The surface covered by this nanobody lay mostly across the β-strands of a putative bacterial transposase, where hydrophobic side chains sat among histidines and acidic residues, bordered by polar loops.

The target sequence, possibly a single domain of the protein: MEFDSNAHSVFLLNYHLILVVKYRRKVFDDTISERAKEIFSRIAPNYNISLQEWGHDEDHVHILFSAHPKTAISKFINAYKSASSRLLKKEYPSIREKLWKEQFWSQSFCLLTTGGAPLEIVKEYIQTQGQR

The starting nanobody, numbered sequentially rather than by an antibody scheme: EVQLVESGGGLVQPGRSLTLSCAASGFISSISIMGWYRQAPGKQRELVAAIISPITNYADSVKGRFTISRDNAKNSIYLQMNSLRPEDTALYYCARVQMTPEDKWRAYWGQGTQVTVSS

At the outset, the binder's CDR1 lay against target I18, V20, R24 and H60, and its CDR2 against H16, E53, H62 and L64. CDR3 reached target S106 and the stretch from S108 to C110. All structures and binding outcomes here came from prediction, and none was measured.

Round 1 paired I55→Y in CDR2 with M99→Q in CDR3, and predicted binding was essentially unchanged. In a shifted pose, the tyrosine kept the isoleucine's contacts with target H16 and E53 but lost L64. The glutamine stayed against target V20 and added a hydrogen bond to S106. The starting design remained the baseline.

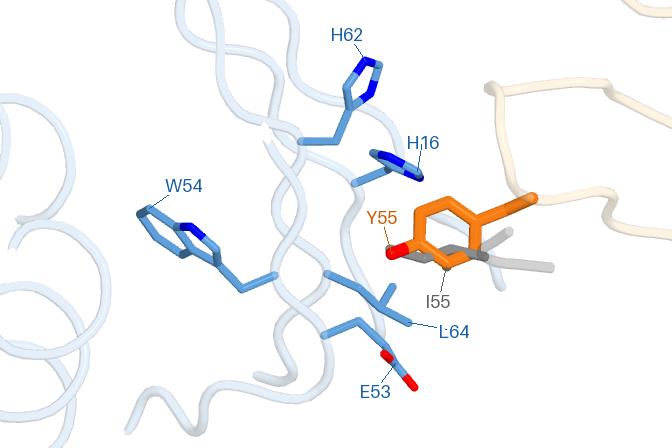
I55→Y, with the old side chain in gray, the new one in orange, and target H16, E53, H62 and L64 in blue. Dashes in these pictures mark polar contacts in a single prediction; a bond that most other predictions lack is treated as absent in the text.

In round 2, the CDR3 substitutions M99→V and W105→E were predicted to be very harmful. The methionine had rested on target V20, and the tryptophan on I18, S108, F109 and C110. The variant could not be placed reliably, so its contacts were unknown.

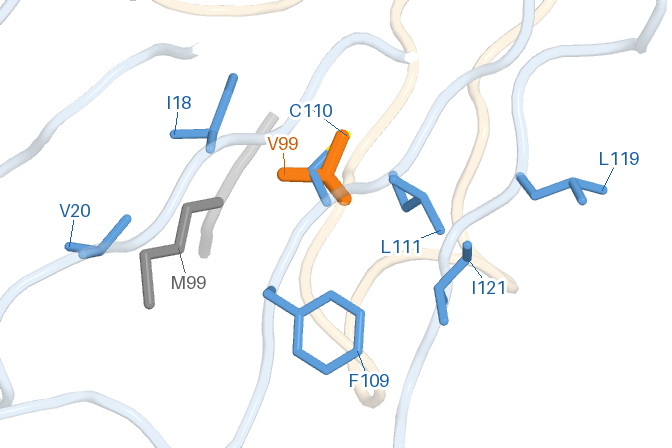
M99→V laid onto the earlier design's pose, near target I18, V20, F109 and C110.

Round 3 tried S53→I and N57→I in CDR2 and scored about level with the baseline, which was retained. Binder residue 53 only grazed target H62 in either form. The isoleucine at 57 kept contact with target T114 but could not replace the asparagine's hydrogen bond to H16, suggesting that this bond was dispensable here.

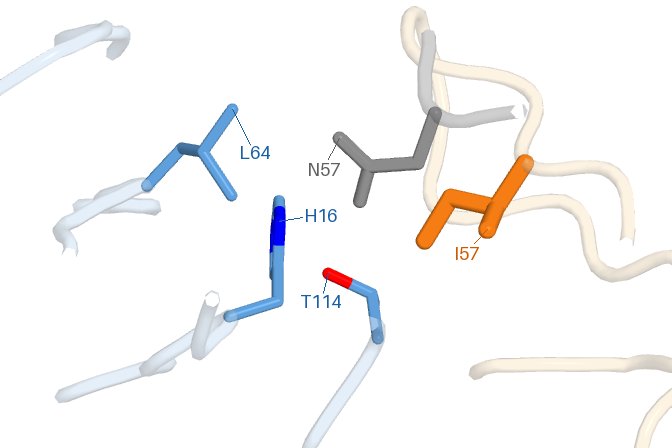
N57→I beside target H16, L64 and T114.

I55→S with M99→L, in round 4, was predicted to be harmless, though the pair was not adopted. The serine traded packing against target H16, E53 and L64 for a hydrogen bond to E53, while the leucine took the methionine's place on V20. Binder S53 also gained a backbone hydrogen bond with target H62, so polar contacts may have offset the lost packing.

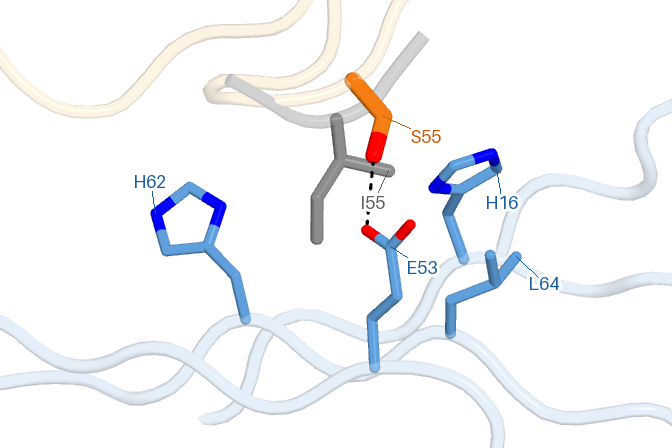
I55→S among target H16, E53, H62 and L64.

Round 5 altered CDR1 with S30→F and I31→V, and the variant was predicted to bind worse. The phenylalanine lay against target D57 and H60, giving up the serine's hydrogen bond to R24. The shorter valine still touched target I18 and H60 but no longer reached V20 or R24. Either loss could have been responsible.

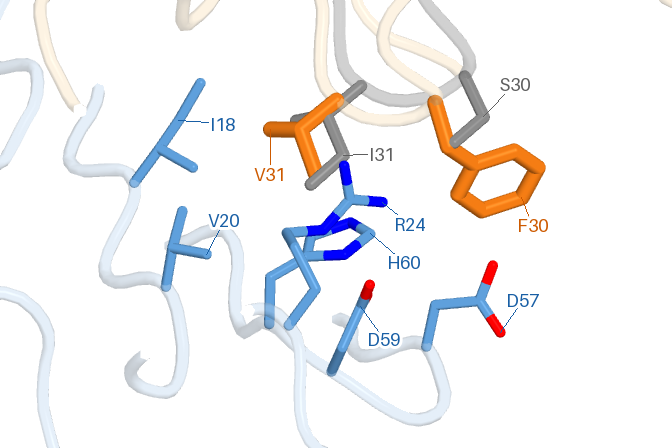
S30→F and I31→V with target I18, V20, R24, D57 and H60.

With P54→K and M99→L in round 6, predicted binding improved, and both entered the baseline. The proline had only brushed target H62, the lysine found no consistent partner, and the leucine preserved the contact with V20. Binder N57 newly touched target L64, but the contacts did not clearly explain the gain.

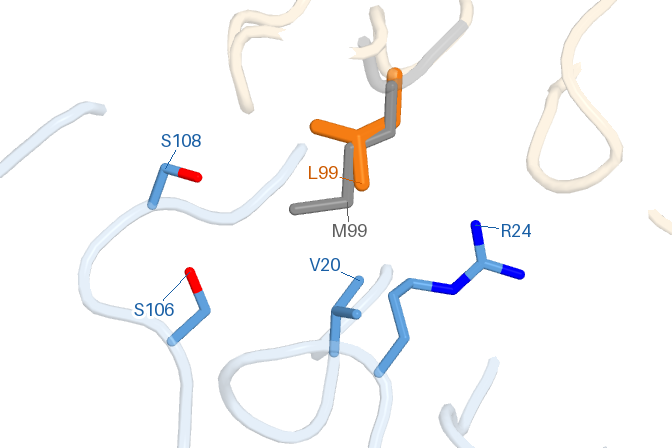
M99→L near target V20, R24, S106 and S108.

Round 7 made W105→E alone, which was expected to reduce affinity sharply. No dependable pose remained once the indole spanning target I18, S108, F109 and C110 was gone. A short, charged side chain was probably a poor match for that largely nonpolar patch, and this substitution could by itself have accounted for round 2.

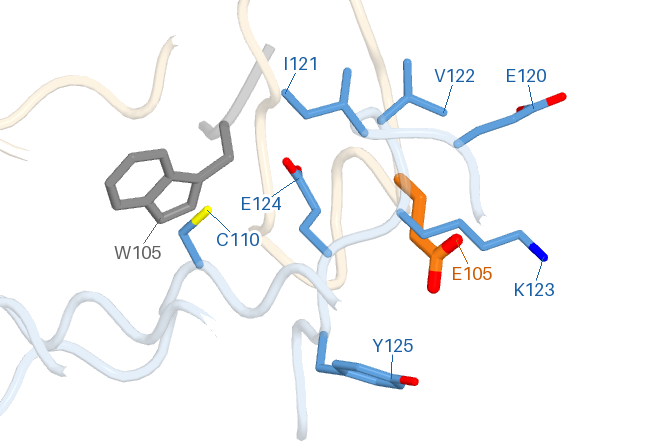
W105→E superimposed on the earlier design's pose, with target C110, I121, V122 and Y125.

The round 8 variant, I31→L with I55→V, scored below the baseline. The leucine held on to target V20, R24 and H60 but lost I18. Binder I55 by then lay against target E53, W54, H62 and L64, of which valine kept only E53. Both substitutions preserved hydrophobic character, so shape or reach probably mattered at one or both sites.

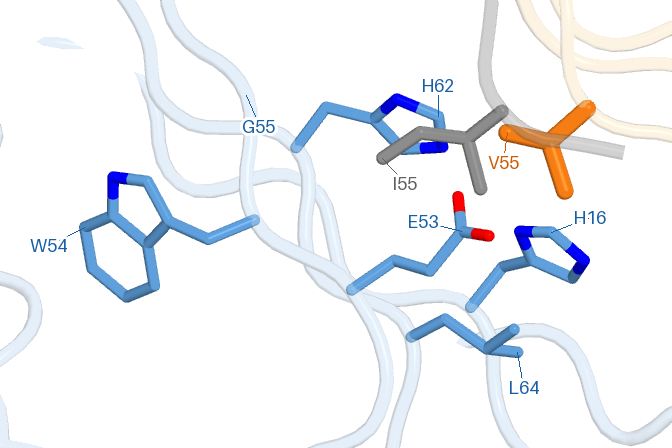
I55→V beside target E53, W54, H62 and L64.

Round 9 combined A95→I and W105→V in CDR3, and predicted binding was greatly reduced. The pose moved, and binder residue 95, previously without a stable partner, just reached target L112. The valine touched target S108, F109 and C110 but, unlike tryptophan, missed I18. A small hydrophobic residue seemed unable to span the patch, although A95→I may have contributed.

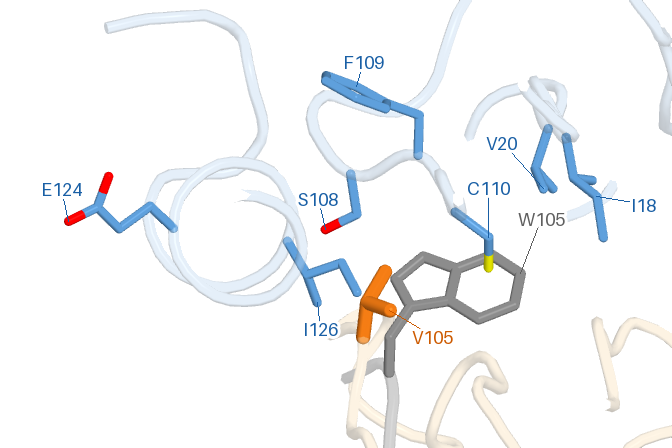
W105→V with target I18, S108, F109 and C110.

In round 10, I52→N and W105→R together scored far below the baseline. The isoleucine had rested on target I18 and H62, and no trustworthy pose showed what either new residue did. Arginine is long but charged, and may have failed to replace the tryptophan's broad packing surface, though its effect was not isolated.

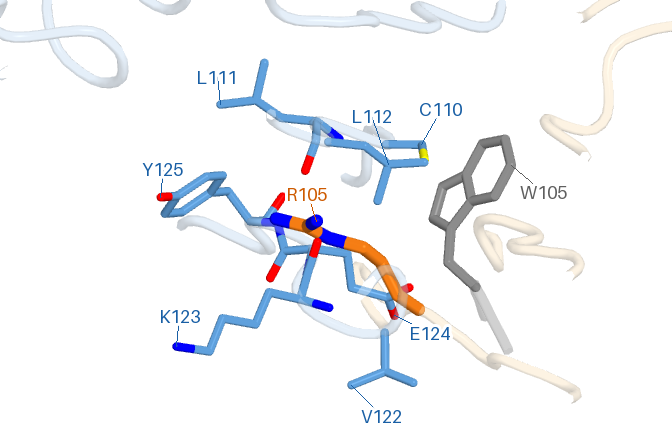
W105→R overlaid on the earlier design's pose, near target C110, L111, L112 and Y125.

Round 11 introduced I52→D alone, which was expected to enhance affinity and was carried forward. Where isoleucine had leaned on target I18 and H62, aspartate hydrogen-bonded to H16 and H62, plausibly because a carboxylate suits histidine donors. Binder K54 now settled against target G55 and H62 and bonded to the backbone of H56, while binder N57 let go of target T114.

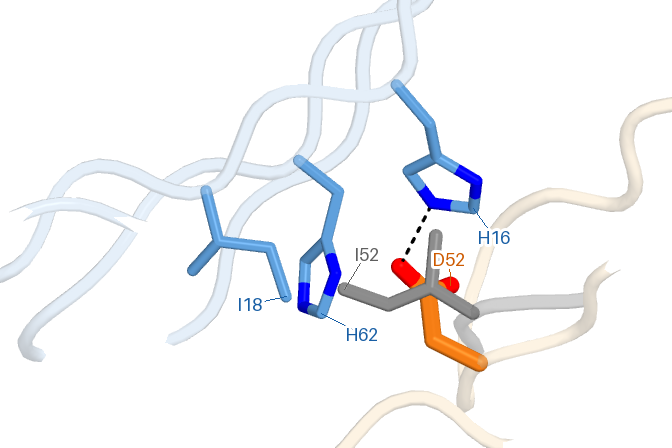
I52→D among target H16, I18 and H62.

I31→N, in round 12, was predicted to be strongly harmful. The asparagine made hydrogen bonds to target R24 and H60 in place of the isoleucine's packing across I18, V20, R24 and H60. Binder S30 also lost its bond to target R24. The new polar contacts apparently could not repay the loss of nonpolar burial.

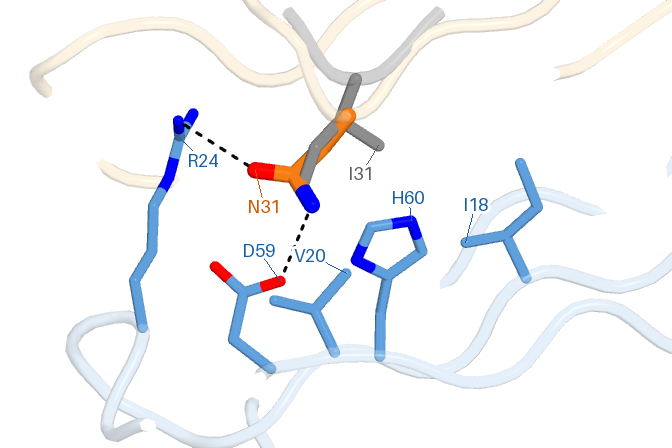
I31→N with target I18, V20, R24 and H60.

Round 13 applied I55→S by itself, and this variant was predicted to bind far worse. The isoleucine had been nestled among target H16, E53, H62, I63 and L64, whereas serine only skimmed H16 and E53. The same substitution had been tolerated in round 4, where it bonded to target E53. Its cost therefore seemed to depend on the surrounding loop, which had since acquired D52 and K54.

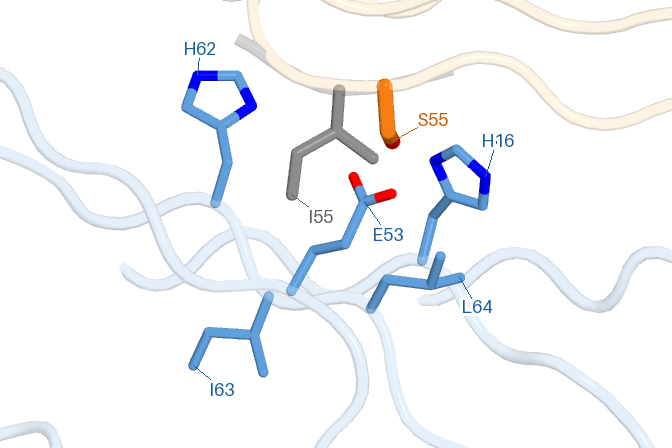
I55→S beside target H16, E53, H62, I63 and L64.

Round 14 brought N57→S in CDR2 and V97→H in CDR3, a pair that was predicted to be helpful and joined the baseline. The serine kept the contact with target L64 and added packing and a hydrogen bond to H16. The histidine stayed on target C110 and exchanged L119 and I121 for L112. As the pose shifted, the binder's framework gained contacts, with L47 meeting target L112 and D60 bonding to target N14. Neither substitution could be credited separately.

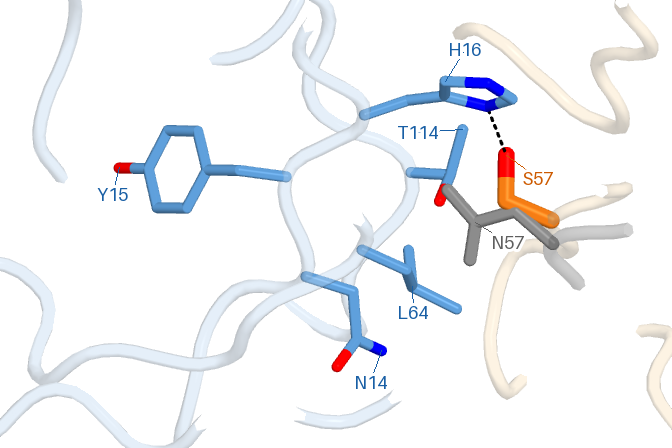
N57→S near target N14, H16, L64 and T114.

In round 15, D52→L with W105→Q was expected to reduce affinity severely. The pair removed both the carboxylate that bonded to target H16 and H62 and the ring that covered I18, S108, F109 and C110. No credible pose emerged, and the two losses could not be weighed separately.

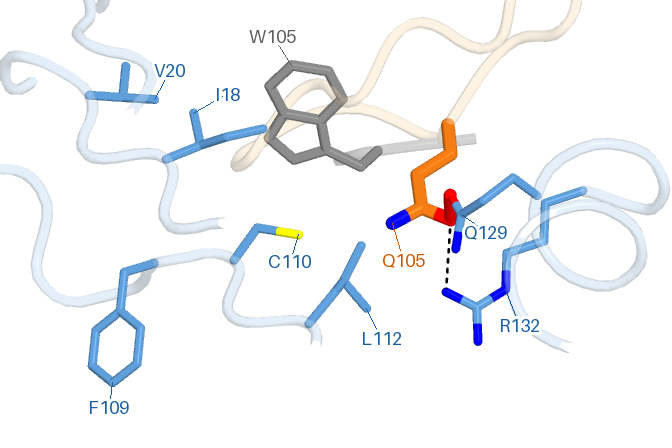
W105→Q placed on the earlier design's pose, with target I18, V20, F109 and C110.

The best design was that of round 14, which carried I52→D, P54→K, N57→S, V97→H and M99→L. It had a confidently modelled interface and was predicted to bind far better than the starting nanobody.

Its sequence: EVQLVESGGGLVQPGRSLTLSCAASGFISSISIMGWYRQAPGKQRELVAAIDSKITSYADSVKGRFTISRDNAKNSIYLQMNSLRPEDTALYYCARHQLTPEDKWRAYWGQGTQVTVSS

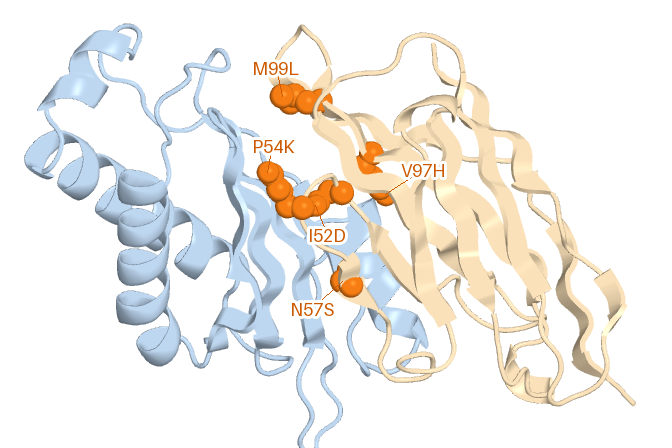
The whole final complex, with the target in pale blue, the binder in pale orange and the side chains that differ from the start as orange spheres.

Overall, the predictions favored hydrophobic anchors flanking a polar contact with the target's histidines. Binder position 105 called for tryptophan across target I18, S108, F109 and C110. Every variant lacking it fared far worse, though only glutamate was tested alone. Isoleucine was preferred at binder 31, against target V20, R24 and H60, and in the later CDR2 at 55, against target H16, H62, I63 and L64. Aspartate at binder 52, bridging target H16 and H62, gave the only gain traced to a single substitution.

Around this core, the predictions supported keeping binder S30 bonded to target R24, along with the binder pairs K54 with L99 and S57 with H97. They disfavored replacing the tryptophan, making position 31 polar, and shrinking position 55 once D52 and K54 were in place. Even conservative swaps of those isoleucines appeared only in variants predicted to bind worse.